# Nanobody mutations against a Streptomycetaceae CPCC protein

The target is a CPCC family cysteine-rich protein from Streptomycetaceae: MSDRYPCPCCGHRVLDAMPGSYEICPVCFWEDDGVQFRWPTIAGGANKVSLIEAQRNCQDFGACDEHGRRYVRLRPRISRSTPPGAPST

The starting nanobody, numbered sequentially along the chain: QVQLVEYGGGSVQAGGYLRLSCVASGSDFRFWSYGWYRQAPGKERELVASITVTDTITYADSVKGRFTISRDNAKNTVYLQMNSLKPEDTAVYYCAARKGQRGRRLYWGQGTQVTVSS

The predicted pose of the binder on its target:
């Protein structure tokens, strides 16, 4: 048994480590860049878009950006109220 | 923890070919990036080829047109097809892996010897 951590972008508990691991979320394709987690408006890290933009993209089309859509499995449309992963506050 | 095991090394004559395989376990294979490095005696380890999560490929200039990297996500395996081998290709070849596309830590296999005789 191990705890899973929420993806900072989509909120699904699918990551194996605390933020900063560079793990890619299999749900939304967000790469866990610790700088973008700490400063969620910074673009151009491991992800081209900022965390805030990625969270909006996740709500809109289920991936951190348009490029990432082809690398992840889209969710069935049963519920759209998956909470996003919270940035540090 | 990710573990990498290389296969397919051996001895061949110049002009020959070999295919190396690297089998990965303990990772979510499709969301890791992989590469082949080599180290000849007395030299520093150098990148030969790499392939990212999104299949962006890079080759060292010395192997372009002769070597091909590929990955098979269903088999958790990375390949290096080595054609037109030269004695200068003699080295220990290592598989390497990193998380995502920008993970800083490289994880290494134990290496496999490739020897190309003239």
């Amino acid at each position: 048994m191990s705890d899973r951590y929420p993806c900072p972008c989509c909120g699904h508990r699918v990551l194996d480590a605390m933020p900063g691991s560079y793990e890619i979320c299999p749900v939304c394709f967000w790469e866990d860049d610790g700088v973008q987690f700490r400063w969620p408006t910074i673009a151009g890290g491991a992800n081209k878009v900022s965390l805030i933009e990625a969270q909006r993209n996740c709500q809109d089309f289920g991936a951190c950006d348009e490029h990432g859509r082809r690398y992840v499995r889209l969710r069935p449309r049963i519920s759209r109220s998956t909470p996003p992963g919270a940035p540090s506050t | 923890q990710v573990q990498l095991v290389e296969y397919g090394g051996g001895s061949v004559q110049a002009g020959g070919y070999l295919r190396l395989s690297c089998v990965a376990s303990g990772s979510d294979f499709r969301f890791w990036s992989y590469g082949w490095y080599r180290q000849a005696p007395g030299k520093e380890r150098e990148l030969v080829a790499s392939i990212t999560v999104t299949d962006t490929i890079t080759y060292a200039d010395s192997v372009k047109g002769r070597f091909t990297i590929s990955r098979d996500n269903a088999k958790n395996t990375v390949y290096l097809q080595m054609n037109s081998l030269k004695p200068e290709d003699t080295a220990v070849y290592y598989c390497a892996a990193r998380k995502g596309q920008r993970g800083r830590r490289l994880y290494w296999g134990q290496g496999t010897q490739v020897t190309v005789s003239s």

Nothing here has been assayed, so every structure and effect on binding is a model's prediction.

## CDR2 and the neighboring loops

If the binder takes on V53E+G103V, its engagement with the target will likely be severely impaired. Binder Val53 in CDR2 rests against target Ile24 and Phe29, while binder Gly103 in CDR3 skims target Tyr22 and Glu31. The variant can't be placed reliably. A carboxylate on a greasy surface or a branched side chain in place of glycine could each be responsible.

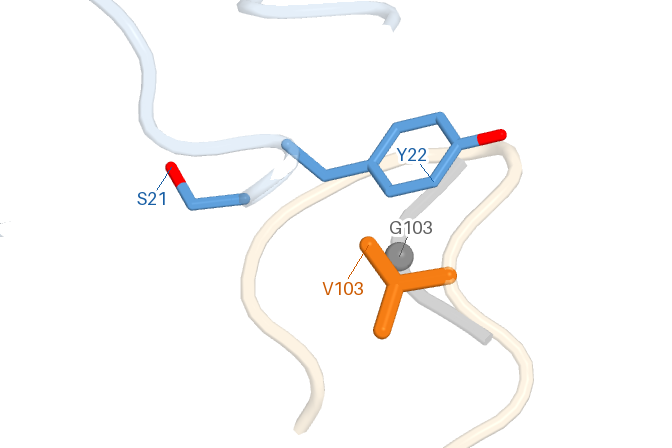
G103V overlaid on the earlier pose near target Ser21 and Tyr22, with the old side chain gray, the new one orange and target residues blue. Only one of the repeated predictions is pictured each time, with dashes for its possible hydrogen bonds; only those that persist from model to model count as bonds in the text.

Swapping in T54A is predicted to leave a much weaker binder. In CDR2, Thr54 lies against target Phe29 and the helical Tyr71, and with alanine the binding mode becomes uncertain. Losing threonine's methyl and hydroxyl probably leaves too little to fit against those rings.

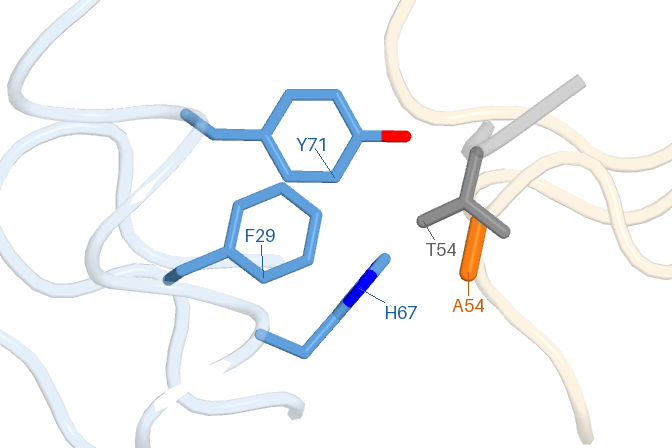
T54A beside target Phe29, His67 and Tyr71.

If F31I+T54K is engineered in, the target will likely find the binder a far looser partner. Binder Phe31 in CDR1 covers target Ile24, Pro26 and Phe29, next to Thr54's aromatic contacts. No dependable arrangement emerges for the variant. Isoleucine gives up a flat ring and lysine brings a long, charged chain, so both are suspects.

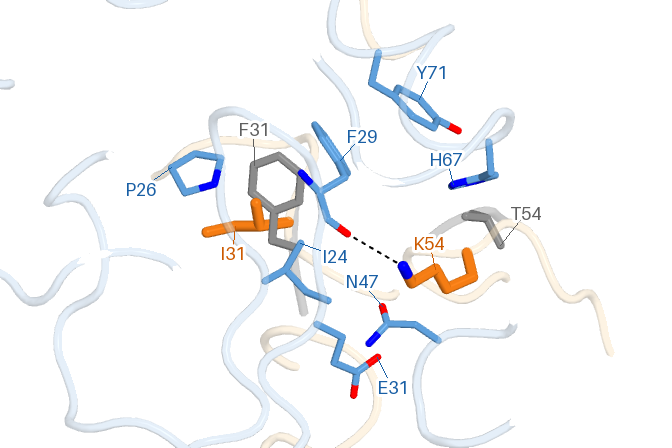
F31I+T54K with target Ile24, Pro26, Phe29 and Tyr71.

## CDR1 and the CDR3 tip

For F31M+R102Y, we'd expect binding on par with the running best, still the starting design. Binder Met31 keeps target Ile24 and Phe29 but loses Pro26. Binder Arg102 contacts target Tyr22 and Ala46 and hydrogen bonds to target Glu31 and Gly45 through backbone atoms. Tyrosine loses only the Gly45 bond and adds side-chain contact with Glu31. Either both changes are tolerated or they offset each other, and neither is kept.

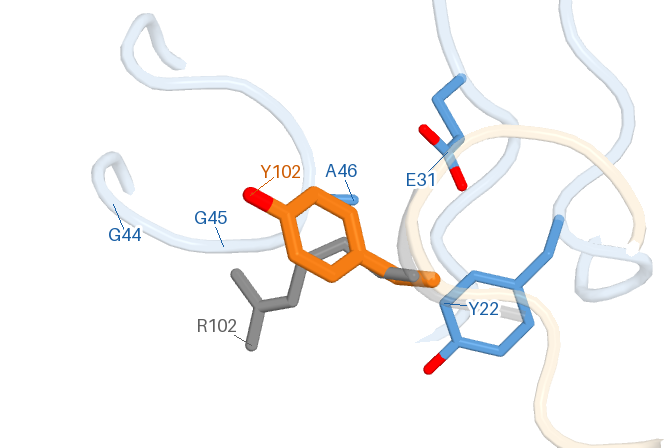
R102Y among target Tyr22, Glu31, Gly45 and Ala46.

Owing to F31Y+R102K, the modelled complex strengthens, and this becomes the running best. Binder Tyr31 keeps phenylalanine's contacts, leans on target Arg73, and hydrogen bonds to the backbone of target Tyr71 and Arg73. Binder Asp28 also gains a salt bridge with Arg73. Binder Lys102 gives up the Gly45 bond and adds contact with target Glu31, retaining the rest. The new hydroxyl is an attractive explanation, since it adds polar anchoring without sacrificing the ring, but the two mutations aren't separated.

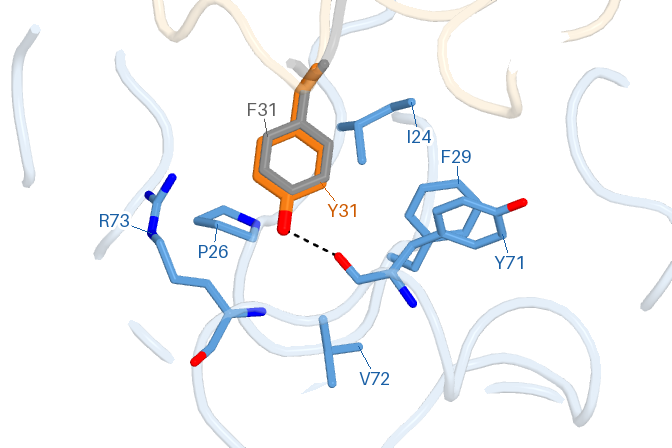
F31Y with target Ile24, Pro26, Phe29, Tyr71 and Arg73.

With D28G+R30S, engagement will likely be badly impaired. In CDR1, Asp28 pairs with target Arg73, while Arg30 puts a like charge near it. The model can't settle on a placement for the variant. Removing the repulsion ought to help, so the lost salt bridge or a floppier loop seems the likelier cause.

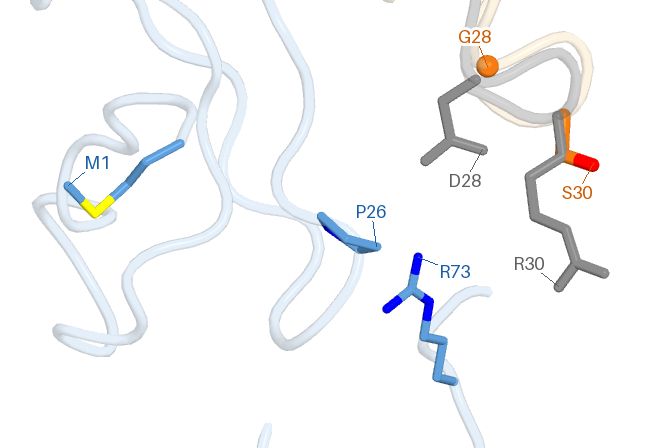
D28G+R30S near target Pro26 and Arg73.

Swapping in K102Y+R104E should leave a much weaker binder. Binder Lys102 sits among target Tyr22, Glu31 and Ala46, and binder Arg104 only grazes Tyr22. The variant's docking is unresolved. Tyrosine at 102 was tolerated earlier, albeit in another background, which points tentatively to the charge reversal at 104 or the combined loss of positive charge.

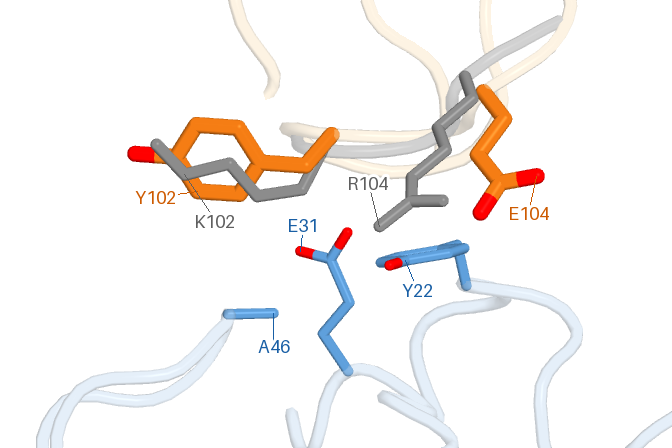
K102Y+R104E overlaid on the earlier pose by target Tyr22, Glu31 and Ala46.

If R30G+Y31R is engineered in, the target will likely find a far looser partner. Binder Arg30's unfavorable charge goes, but so does Tyr31, with its hydrophobic contacts and backbone bonds, and no trustworthy complex results. Arginine is plausibly a poor substitute on a nonpolar patch bordered by target Arg73, though the glycine may contribute.

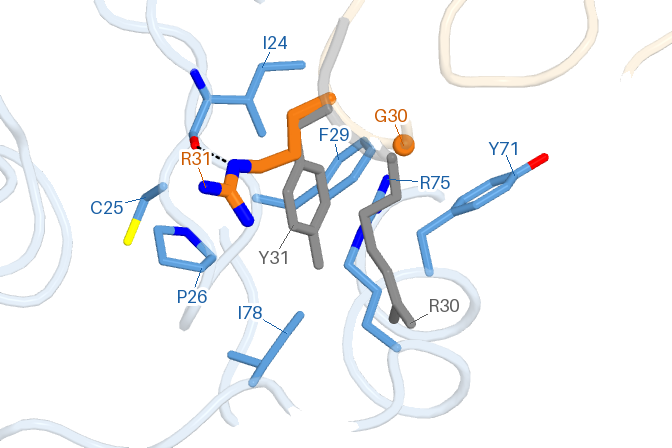
R30G+Y31R near target Ile24, Pro26, Phe29 and Tyr71.

## CDR3 along the target strands

For Q101T, we'd expect binding stronger than the running best's, and the mutation is carried forward. Binder Gln101 makes a backbone hydrogen bond to Glu31 on a target strand. Threonine keeps it and adds a side-chain bond to the same residue, although binder Lys102 loses its side-chain contact there. A short side chain presumably holds its hydroxyl in the right place with little flexibility to give up.

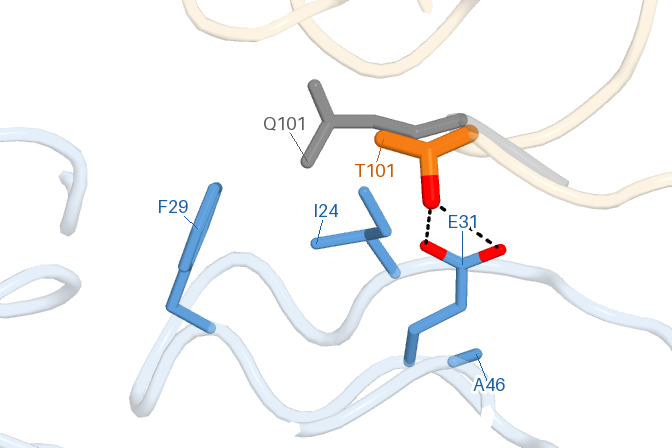
Q101T beside target Ile24, Phe29, Glu31 and Ala46.

Owing to Y31R+G100V, the predicted complex weakens sharply. Binder Tyr31 covers the hydrophobic patch and now bonds to the backbone of target Tyr71 alone, while binder Gly100 brushes target Tyr22, Ile24 and Glu31. The variant has no convincing fit. Arginine at 31 again accompanies a large drop, but valine could also be crowding CDR3.

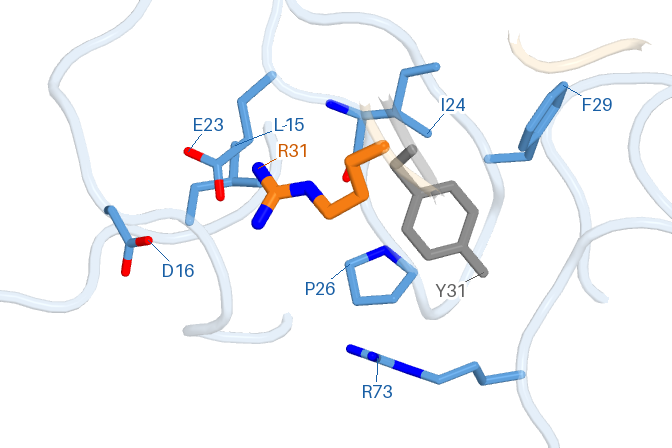
Y31R overlaid on the earlier pose near target Ile24, Pro26, Phe29 and Arg73.

If the binder takes on G103F, engagement will likely be greatly impaired. Binder Gly103 only just reaches target Tyr22 and Glu31, whereas phenylalanine makes fuller contact with Tyr22. That added contact doesn't explain the drop. Perhaps the loop needs a backbone conformation that glycine adopts most easily, which would also fit the G103V-containing variant.

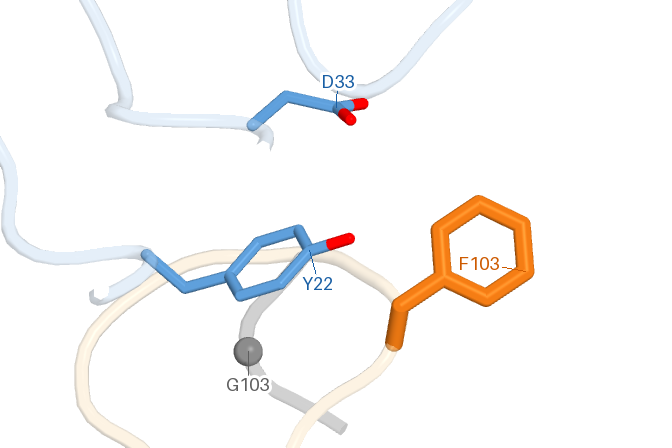
G103F near target Tyr22 and Asp33, with the old binder overlaid on the new pose.

Swapping in R104K is predicted to leave an equally good binder. Binder Lys104 settles against target Tyr22 more fully than arginine does, without an overall gain, so Arg104 stays. This peripheral position seems to accept either positive side chain.

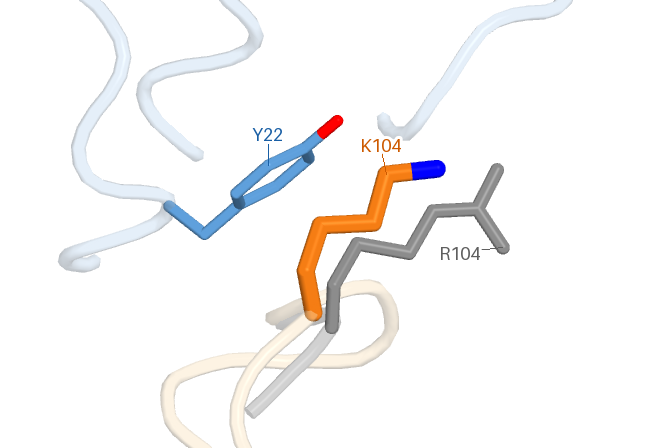
R104K next to target Tyr22.

## The loops around target Ile24

If R30N+V53P is engineered in, the target will likely find a tighter partner, and this becomes the running best. Binder Asn30, like the arginine it replaces, has only glancing contact with target Arg73. Binder Pro53 keeps valine's contact with target Ile24 but loses Phe29. The contacts alone don't account for the gain. Removing a positive charge near Arg73 or stiffening CDR2 could help, but neither mutation is tested alone.

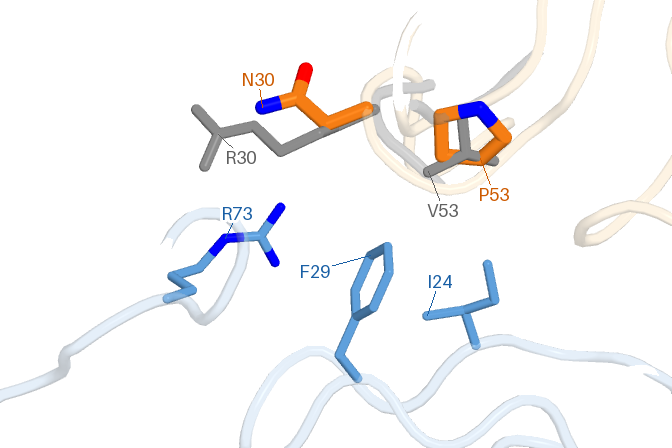
R30N+V53P with target Ile24, Phe29 and Arg73.

For Y31E+T101Y, we'd expect binding far weaker than the running best's. Both of the binder's anchors are replaced: Tyr31 on the hydrophobic patch and Thr101, which bonds to target Glu31. The variant's position is left undetermined. A charge on the patch and a bulky ring in threonine's place are both plausible causes.

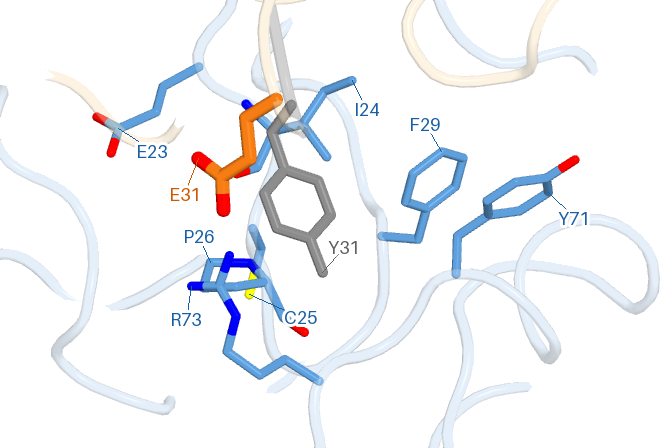
Y31E overlaid on the earlier pose by target Ile24, Pro26, Phe29 and Tyr71.

Owing to G100Y, the modelled complex weakens greatly. Binder Gly100 passes lightly over target Tyr22, Ile24 and Glu31, and with tyrosine no reliable binding mode is found. Glycine's sparse contacts probably reflect its size rather than spare room, consistent with the G100V-containing variant.

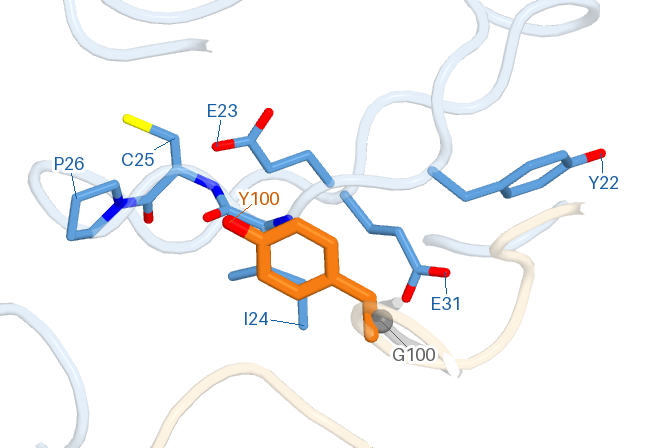
G100Y overlaid on the earlier pose among target Tyr22, Ile24 and Glu31.

If the binder takes on Y31F+K102R, engagement will likely be impaired, so these reversions are not kept. Binder Phe31 still covers target Ile24, Pro26 and Phe29 but loses the Arg73 contact and the bond to Tyr71's backbone. Binder Arg102 regains its bond to target Gly45, evidently without making up the difference. This fits a useful role for the tyrosine hydroxyl, though the two positions again change together.

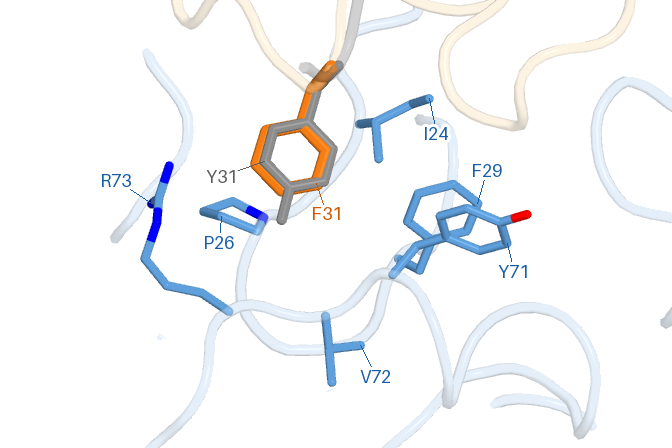
Y31F beside target Ile24, Pro26, Phe29, Tyr71 and Arg73.

## What the target wants

The best design carries R30N+F31Y+V53P+Q101T+R102K. It is predicted to bind far better than the start, with moderate confidence in its interface.

Its sequence is: QVQLVEYGGGSVQAGGYLRLSCVASGSDFNYWSYGWYRQAPGKERELVASITPTDTITYADSVKGRFTISRDNAKNTVYLQMNSLKPEDTAVYYCAARKGTKGRRLYWGQGTQVTVSS

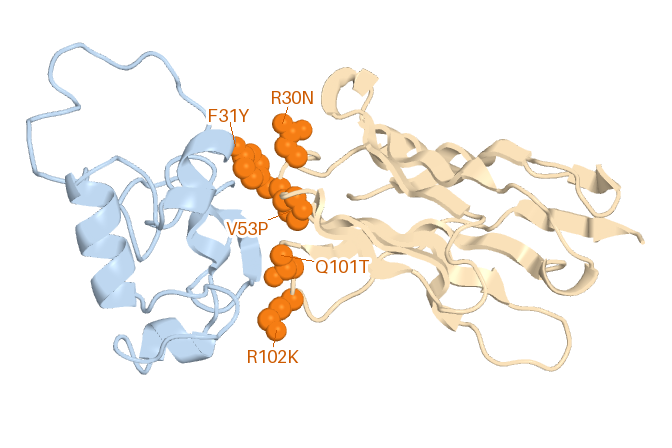
The final complex, with the target pale blue, the binder pale orange and side chains changed from the start as orange spheres.

In CDR1, the predictions favor tyrosine at binder position 31, covering target Ile24, Pro26 and Phe29 while bonding to Tyr71's backbone. Alongside it, they favor an acidic residue at 28 to pair with target Arg73 and, more tentatively, neutral asparagine at 30. In CDR2, they favor a compact nonpolar residue at 53 against target Ile24, and threonine at 54 against target Phe29, His67 and Tyr71.

In CDR3, they favor threonine at 101, bonding to target Glu31 through both backbone and side chain. Position 102 appears more permissive: the best design uses lysine, but arginine and tyrosine can also contact target Tyr22 and Ala46 while keeping the backbone bond to Glu31.

The predictions argue against shrinking binder Thr54 or putting bulk in place of Gly100 or Gly103. Charges at 31, 53 or 54, an acid at 104 and the loss of Asp28 also look best avoided, although that evidence comes only from paired mutations.